# Mutating a nanobody against a TetR family regulator

The target is a TetR family transcriptional regulator from Moritella, or possibly one domain of it.

Target sequence: MPRPKQNEHTREALIEVGIKHISQHGYHGTGIKQILDELKVPKGSFYNYFNSKEAFVAELIEADMHAQAKQMQPLLDNANLNPIEKLRALFEKQRQKYSEQQGKQGCLVASVANDIGNSSELCQQAMQRSVKALNTLLSGLISDAQAQQLIRTDLPAKQLATLMWTAWEGSLIEMKIAGNTDNLTQITDFIFDDILKAS

Starting nanobody, numbered sequentially along the chain: QVQLQESGGGLVQPGGSLRLSCAASGGIFVFAALSWVRQAPGEGREWVSSISLVLGRTFYADSVKGRFTIARDNVKNTLYLLMDSLKSDDTAVYYCAKGVEVKKIEDFDHWGQGTQVTVSS

Predicted complex (target, then binder):
Amino acid sequence: MPRPKQNEHTREALIEVGIKHISQHGYHGTGIKQILDELKVPKGSFYNYFNSKEAFVAELIEADMHAQAKQMQPLLDNANLNPIEKLRALFEKQRQKYSEQQGKQGCLVASVANDIGNSSELCQQAMQRSVKALNTLLSGLISDAQAQQLIRTDLPAKQLATLMWTAWEGSLIEMKIAGNTDNLTQITDFIFDDILKAS
Amino acid sequence: QVQLQESGGGLVQPGGSLRLSCAASGGIFVFAALSWVRQAPGEGREWVSSISLVLGRTFYADSVKGRFTIARDNVKNTLYLLMDSLKSDDTAVYYCAKGVEVKKIEDFDHWGQGTQVTVSS
């Protein structure tokens, strides 16, 4: 008789630990053996769960975005928050996540992109879906905020969203260099109090 | 706030085709999985199909694989269900639903009012 529940539990644990290791050490800096050893999974059994490291990492990217979506959606559904309040809450939730990790884990997508870029079609497509979802979210909230006259209206929402995203990702690089998360509050304050401010 | 409105139901003969639509408004849907769920008379709700942009995938119940196609128009923010080769067993009220999870009806957090599909000769 098959044992799909035990296999799925182990598969999920591999994904969770994989996200941690890749986010901290990158694609090239993460060995499959390290993940198996942490979970005490038998050597050679990795390929019972995943066809390749590439397939595994593509699934990590999807699982990470799914987990973020699960955390973000209640904020997005909160009718008591205006679009800028939603944006602030989203960035604050991200800051809290990185602070709990003591600035040791960066953005999973950025870590994979930096190491393998476009050399893996499977990972590239997963990264593209994640980034597109986040840019669409930011652009939509900014556009709604502009319609409500809450922020500047002289620049396109898509360009402001791109600037916000790239500035945030740059701050995560700085976070890893500095070894602390102090700059994450500084970049979000600059974005919301200066960059988005109506002129 | 979040509103889901189904349309496109009706009476169709066995072997026929029908397209259901669900207009989504009042929220942010880019992270949401959008799903079709149906309820036949006197029965519980049965998950039919889901689409998730985050997972980059579509999902189908075994009972409809190969006959139904789910699609999403992100510009119009509209969900579709293209139903081909309809059978009498497909007769049900079809609901559009929103959630982060796929397949798990208990995790869906917003529902439309439903549209009746009747397959009979």

All structures and effects on binding described here are computed by a prediction model, and none is measured in the laboratory.

1. The first mutation is L55Y, in CDR2, where Leu55 only grazes the target's Glu62 and Arg129. Predicted binding is improved, and the mutation is kept. Tyr55 lies against both residues and the target's Met65, and hydrogen bonds to its Ser130. The larger ring and its hydroxyl probably reach a partly polar surface that leucine leaves uncovered.

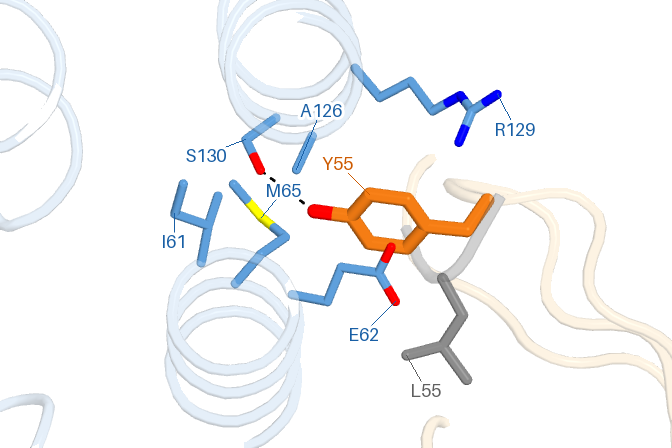
L55Y, with the old side chain in gray, the new one in orange, and target residues including Glu62, Met65, Arg129 and Ser130 in blue. Throughout, dashed lines are the polar contacts of just the one model drawn; the description keeps to bonds found in a majority of the models.

2. V100D alters a CDR3 valine that rests on the target's Ala69, Lys70 and Gln73. The calculation strongly disfavors this mutant, and Val100 stays. No reliable bound arrangement emerges. Despite the nearby lysine, the site probably shields a carboxylate from water without adequately compensating it.

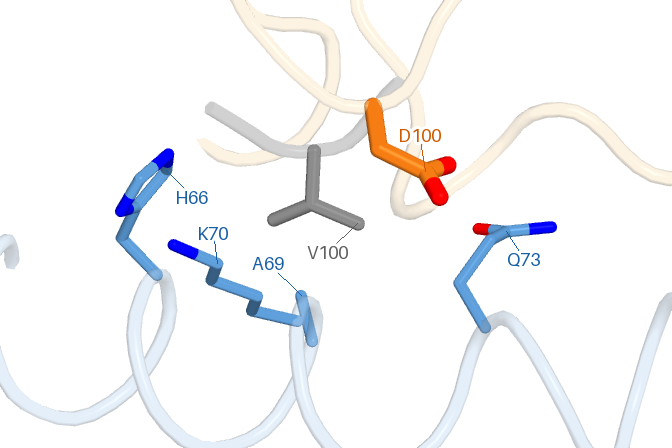
V100D beside the target's His66, Ala69, Lys70 and Gln73.

3. E101Y replaces the next CDR3 residue, which forms a salt bridge with the target's Lys70 and a hydrogen bond with its His66. Predicted affinity decreases sharply, so Glu101 is retained. The model cannot place the mutant with confidence, plausibly because neutral tyrosine gives up the charge pairing.

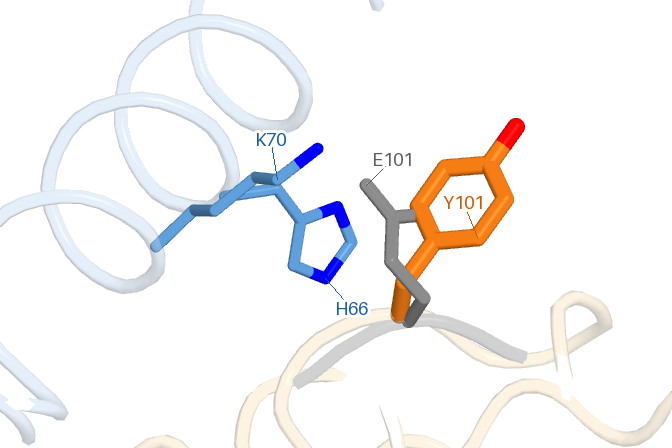
E101Y with the target's His66 and Lys70.

4. In CDR1, F31T changes a phenylalanine that contacts the target's Met65, Ala69, Met72, Leu76, Ala133, Leu134 and Leu137. By the model, the mutant is far less likely to bind, and it is dropped. Its position on the target is uncertain, but threonine is probably too small and polar to cover this hydrophobic patch between helices.

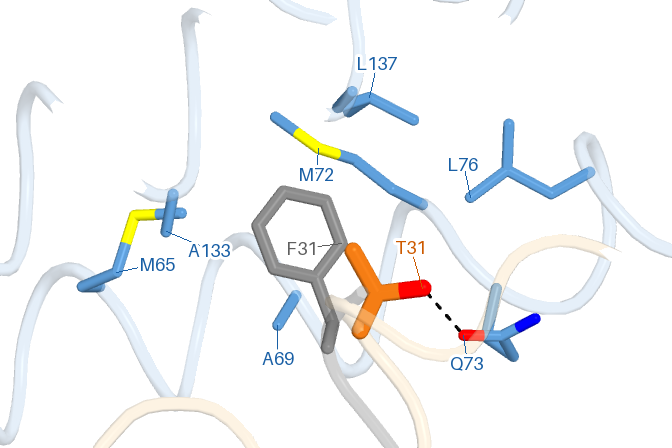
F31T among target residues including Met65, Ala69, Met72 and Leu137.

5. V100L lengthens the binder side chain that lies on the target's Ala69, Lys70 and Gln73. The mutant underperforms in silico and is set aside. Leu100 keeps those contacts and adds a backbone hydrogen bond to the target's His66, while the binder's Phe31 loses touch with Ala133 of the target. The extra bulk may shift how the neighboring loop sits.

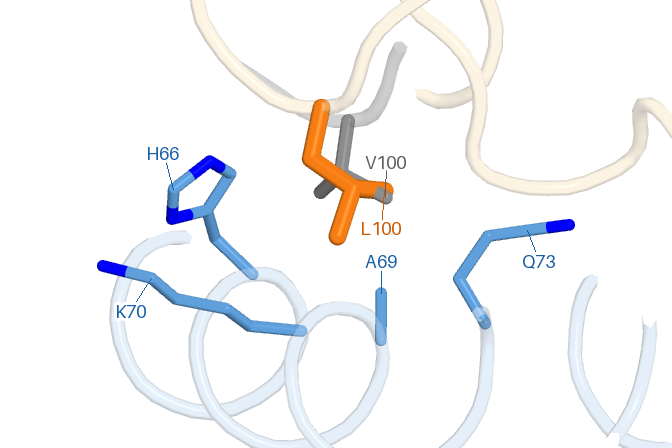
V100L near the target's His66, Ala69, Lys70 and Gln73.

6. V30L makes the same substitution in CDR1, where Val30 touches the target's Ala133, Thr136 and Leu137. Predicted binding is greatly reduced, and Val30 stays. No dependable complex is found. Since both side chains are hydrophobic, the likely problem is shape, with room on this helix face for compact valine but not for leucine.

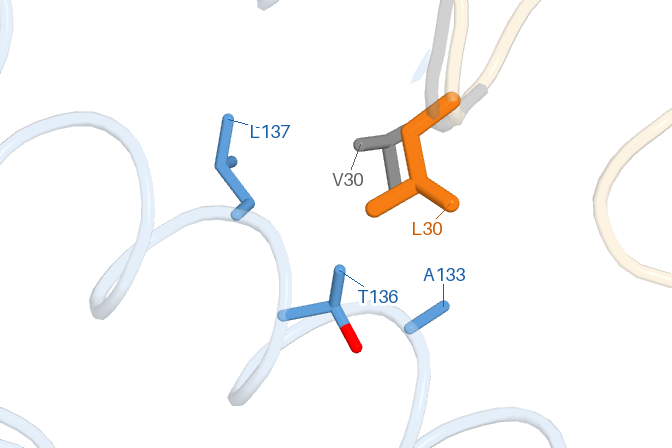
V30L against the target's Ala133, Thr136 and Leu137.

7. Y55K replaces the CDR2 tyrosine that contacts the target's Glu62, Met65, Arg129 and Ser130. Predicted affinity decreases steeply, and Tyr55 remains. The model settles on no clear placement. Lysine could in principle pair with the target's Glu62, but losing the ring and bringing a positive charge near its Arg129 may cost more.

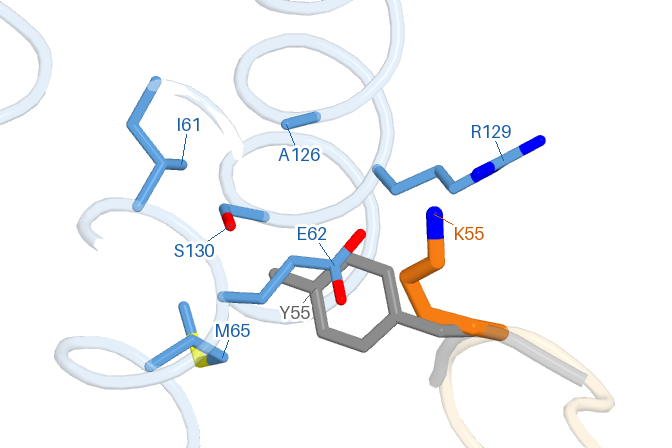
Y55K, laid onto the earlier design's pose, with target residues including Glu62, Met65, Arg129 and Ser130.

8. F31L exchanges the CDR1 ring that covers the target's hydrophobic patch for an aliphatic side chain. The calculation favors it, and the best design so far becomes F31L/L55Y. Leu31 still touches the target's Met65, Ala69, Met72 and Leu137, but no longer Leu76, Ala133 or Leu134. These lost contacts do not explain the gain. Leucine may fit more easily than the rigid ring while supplying the nonpolar bulk that threonine lacks.

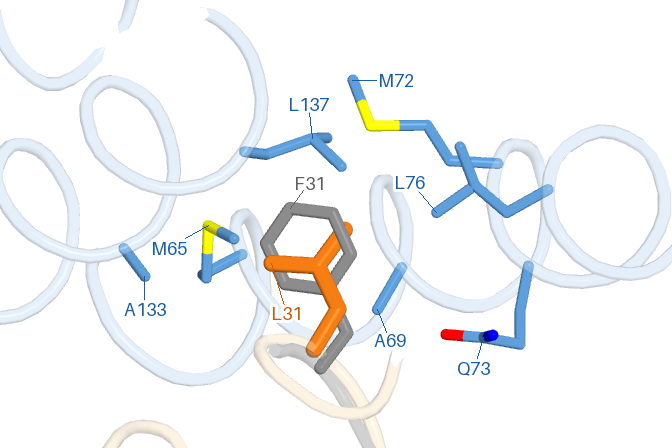
F31L among target residues including Met65, Ala69, Met72 and Leu137.

9. V54M changes a CDR2 valine in contact with the target's Met65 and Ala133. Predicted binding is essentially unchanged, and the best design so far keeps valine. Met54 touches the same pair, suggesting room for either hydrophobic side chain. Elsewhere, binder Tyr55 leaves target Met65, and binder Arg57 approaches the similarly charged target Arg129.

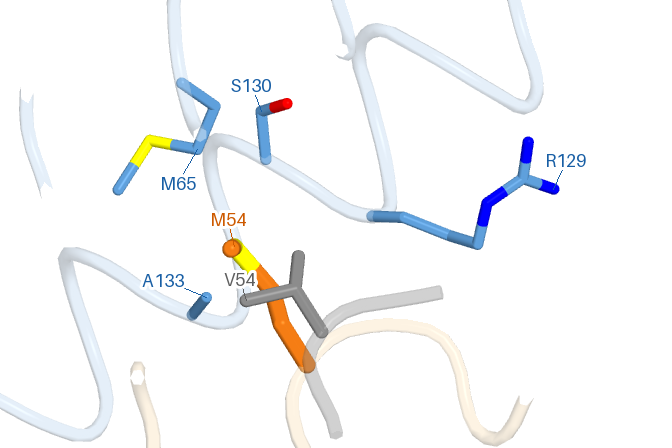
V54M with the target's Met65, Arg129, Ser130 and Ala133.

10. K103E reverses the charge of a CDR3 residue that has no lasting contact with the target. The mutant is less likely to bind, by the model, and is not kept. Glu103 finds no stable partner either. In CDR2, Val54 loses the target's Ala133, and Tyr55 trades the target's Met65 and Arg129 for His66. The effect seems indirect, and the contacts do not reveal its cause.

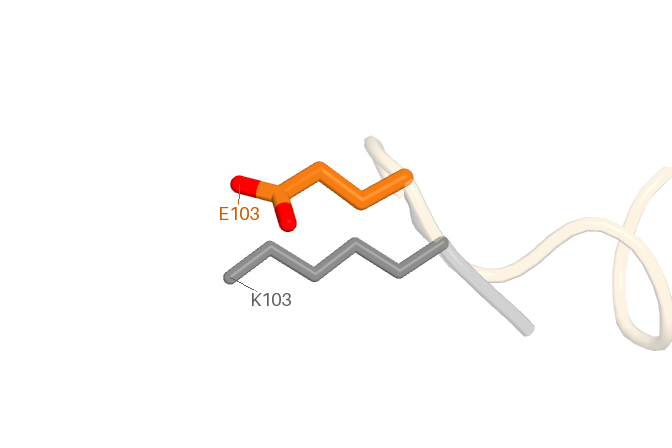
K103E, with no target residue close enough to be drawn.

11. E101I replaces the CDR3 glutamate that both lies against the target's Lys70 and pairs with its charge. The mutant underperforms badly in silico and is discarded. Ile101 still touches that lysine but cannot form a salt bridge, which suggests that nonpolar contact is no substitute for charge here.

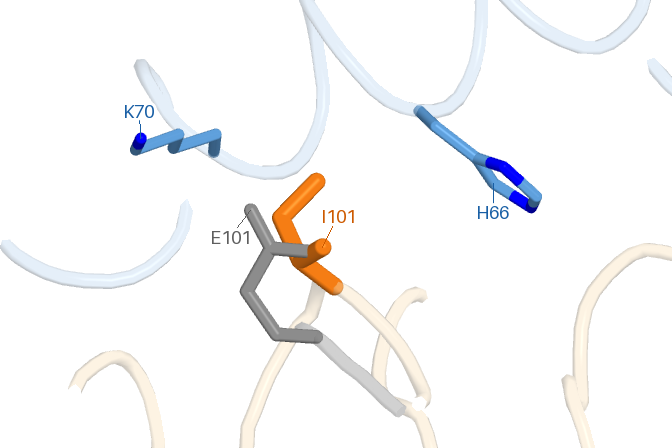
E101I beside the target's His66 and Lys70.

12. Y55W/R57G/E101K changes CDR2 and CDR3 together. Tyr55 contacts the target's Glu62, Met65, Arg129 and Ser130, while Arg57 and Glu101 form salt bridges with the target's Glu62 and Lys70, respectively. Predicted binding is reduced, and none of the mutations is kept. Trp55 rests on the target's His66 instead, and Gly57 and Lys101 have no steady partners. CDR1 gains contact with the target's Leu76 but loses Met65 and Ala133. The missing salt bridges may let the binder shift, although no single mutation can be blamed.

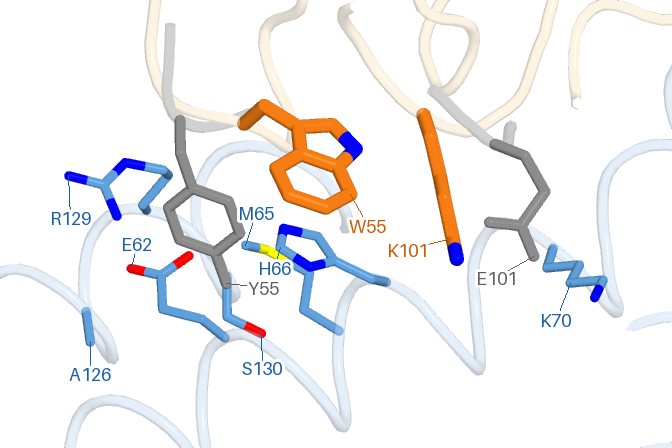
Y55W and E101K with target residues including Glu62, His66, Lys70 and Arg129.

13. L31M/A32T/D109K spans CDR1 and CDR3. Leu31 occupies the hydrophobic patch, Ala32 brushes the target's Gln73, and Asp109 lies near the like charge of the target's Asp77. The calculation disfavors the combination, and it is dropped. Met31 reaches further across the patch, and its backbone hydrogen bonds to target Gln73, while binder Ile28 loses its own bond to that residue. Thr32 and Lys109 only skim the target. Relieving the charge repulsion apparently does not outweigh the other changes, whose separate effects are unknown.

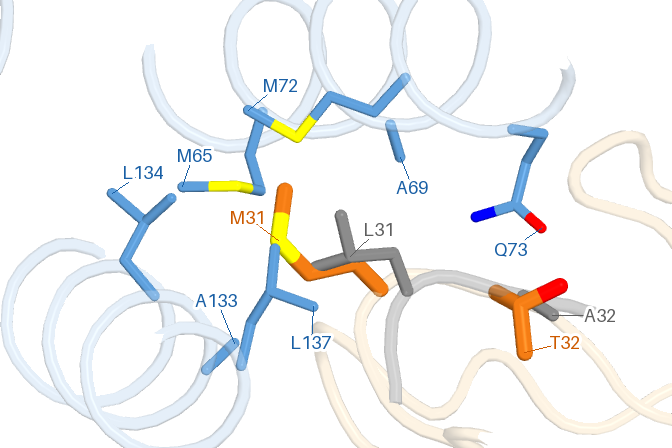
L31M and A32T with target residues including Met65, Met72, Gln73 and Leu137.

14. E101K, now on its own, reverses the binder charge that pairs with the target's Lys70. Predicted affinity decreases greatly, and Glu101 stays. The model gives no trustworthy complex, plausibly because attraction has become repulsion. The loss is milder in mutant 12, so the cost of this mutation seems to depend on its companions.

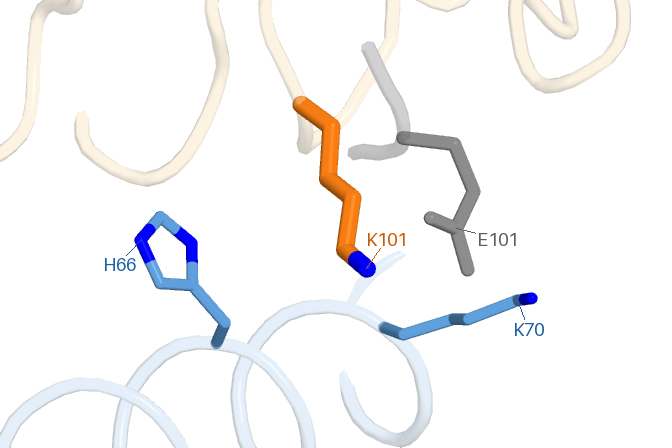
E101K near the target's His66 and Lys70.

15. I28T/Y55L/E101D alters each CDR. Ile28 touches the target's Leu76 and Leu141 and makes a backbone hydrogen bond to its Gln73. Tyr55 covers the target surface around Glu62 and Arg129, and Glu101 pairs with target Lys70. The mutant underperforms in silico and is not carried forward. Thr28 loses target Leu141, Leu55 touches only target Glu62, and Asp101 keeps the salt bridge while adding a hydrogen bond to target His66. Given mutant 1, losing the tyrosine probably contributes.

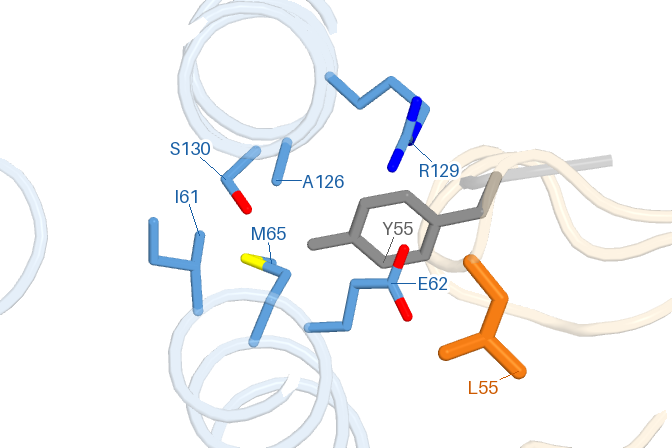
Y55L with target residues including Glu62, Met65, Arg129 and Ser130.

16. I28N/V54M/D107E also alters each CDR. Ile28 contacts the target's Gln73, Leu76 and Leu141, Val54 rests on the target's Met65 and Ala133, and Asp107 has no consistent partner. Predicted affinity increases, and this becomes the best design so far. Asn28 gives up target Leu141 but adds a backbone hydrogen bond to target Asp77, Met54 keeps valine's contacts, and Glu107 forms a salt bridge with target Lys70. Binder Asp109 no longer sits close to target Asp77, though Val30 and Tyr55 lose the target's Ala133 and Met65, respectively. Since V54M alone is neutral, the new polar contacts probably account for the gain, but their shares cannot be separated.

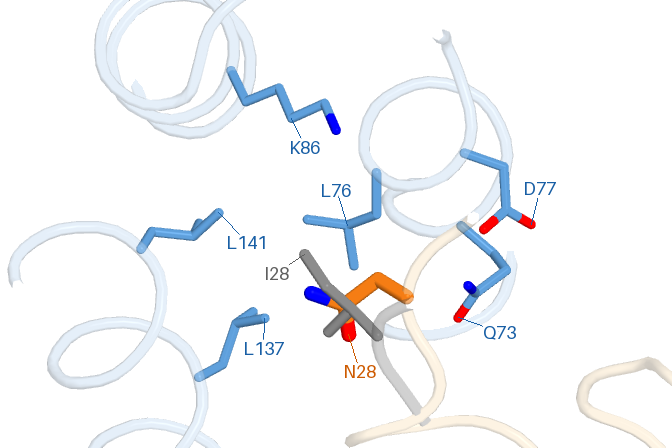
I28N with target residues including Gln73, Leu76, Asp77 and Leu141.

17. V30L/L31K/A32S changes consecutive CDR1 residues. Val30 touches the target's Thr136 and Leu137, Leu31 sits on its Met65, Ala69, Ala133 and Leu137, and Ala32 grazes its Gln73. By the model, the mutant is much less likely to bind, and it is rejected. No convincing bound structure appears. V30L alone is already very costly in mutant 6, and a lysine in the hydrophobic patch probably adds to the penalty.

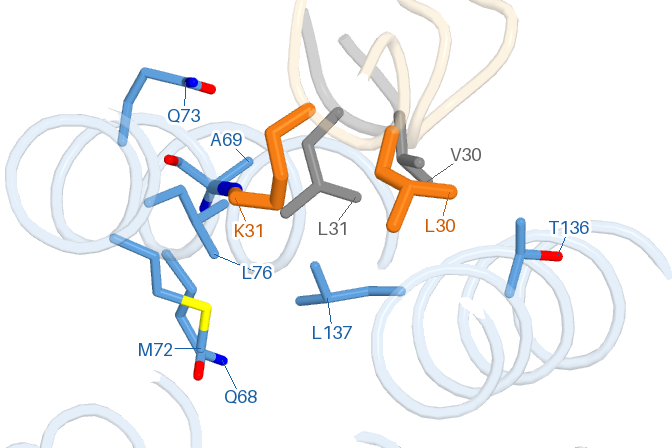
L31K and V30L with target residues including Ala69, Met72, Thr136 and Leu137.

The best design overall is mutant 16, which carries I28N/F31L/V54M/L55Y/D107E. It far outperforms the starting nanobody in silico, and its interface is predicted with confidence.

Final sequence: QVQLQESGGGLVQPGGSLRLSCAASGGNFVLAALSWVRQAPGEGREWVSSISLMYGRTFYADSVKGRFTIARDNVKNTLYLLMDSLKSDDTAVYYCAKGVEVKKIEEFDHWGQGTQVTVSS

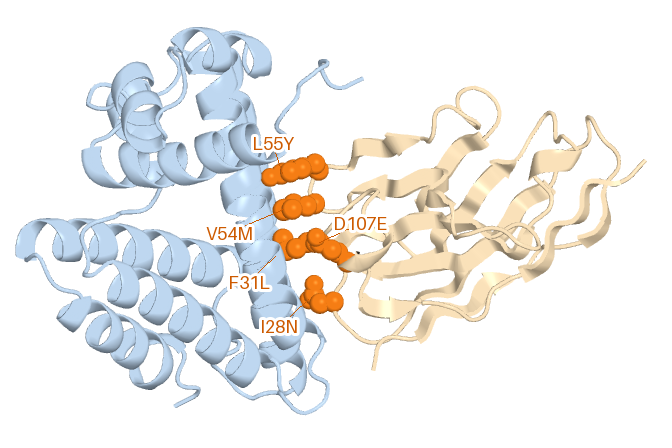
The whole final complex, with the target in pale blue, the binder in pale orange and the side chains that differ from the start as orange spheres.

Against this target, the predictions favor closely fitting nonpolar side chains on the helices, flanked by polar contacts. On the binder, leucine suits position 31 better than phenylalanine, compact valine suits positions 30 and 100, and position 54 accepts valine or methionine. Tyrosine is preferred at position 55, against the target's Glu62 and Arg129.

The predictions also favor a negative charge at binder position 101, facing the target's Lys70. Binder Glu107 reaches the same lysine and Asn28 bonds to the target's Gln73 and Asp77, although these mutations are supported only in combination. The final model retains salt bridges from binder Arg57 to target Glu62 and from binder Lys98 to target Asp77, neither tested alone.

The binder changes to avoid, by the calculation, are a small polar residue at 31, leucine at 30 or 100, aspartate at 100, lysine at 55 and loss of the acid at 101. Glutamate at 103 is also disfavored, even though that position makes no steady contact with the target.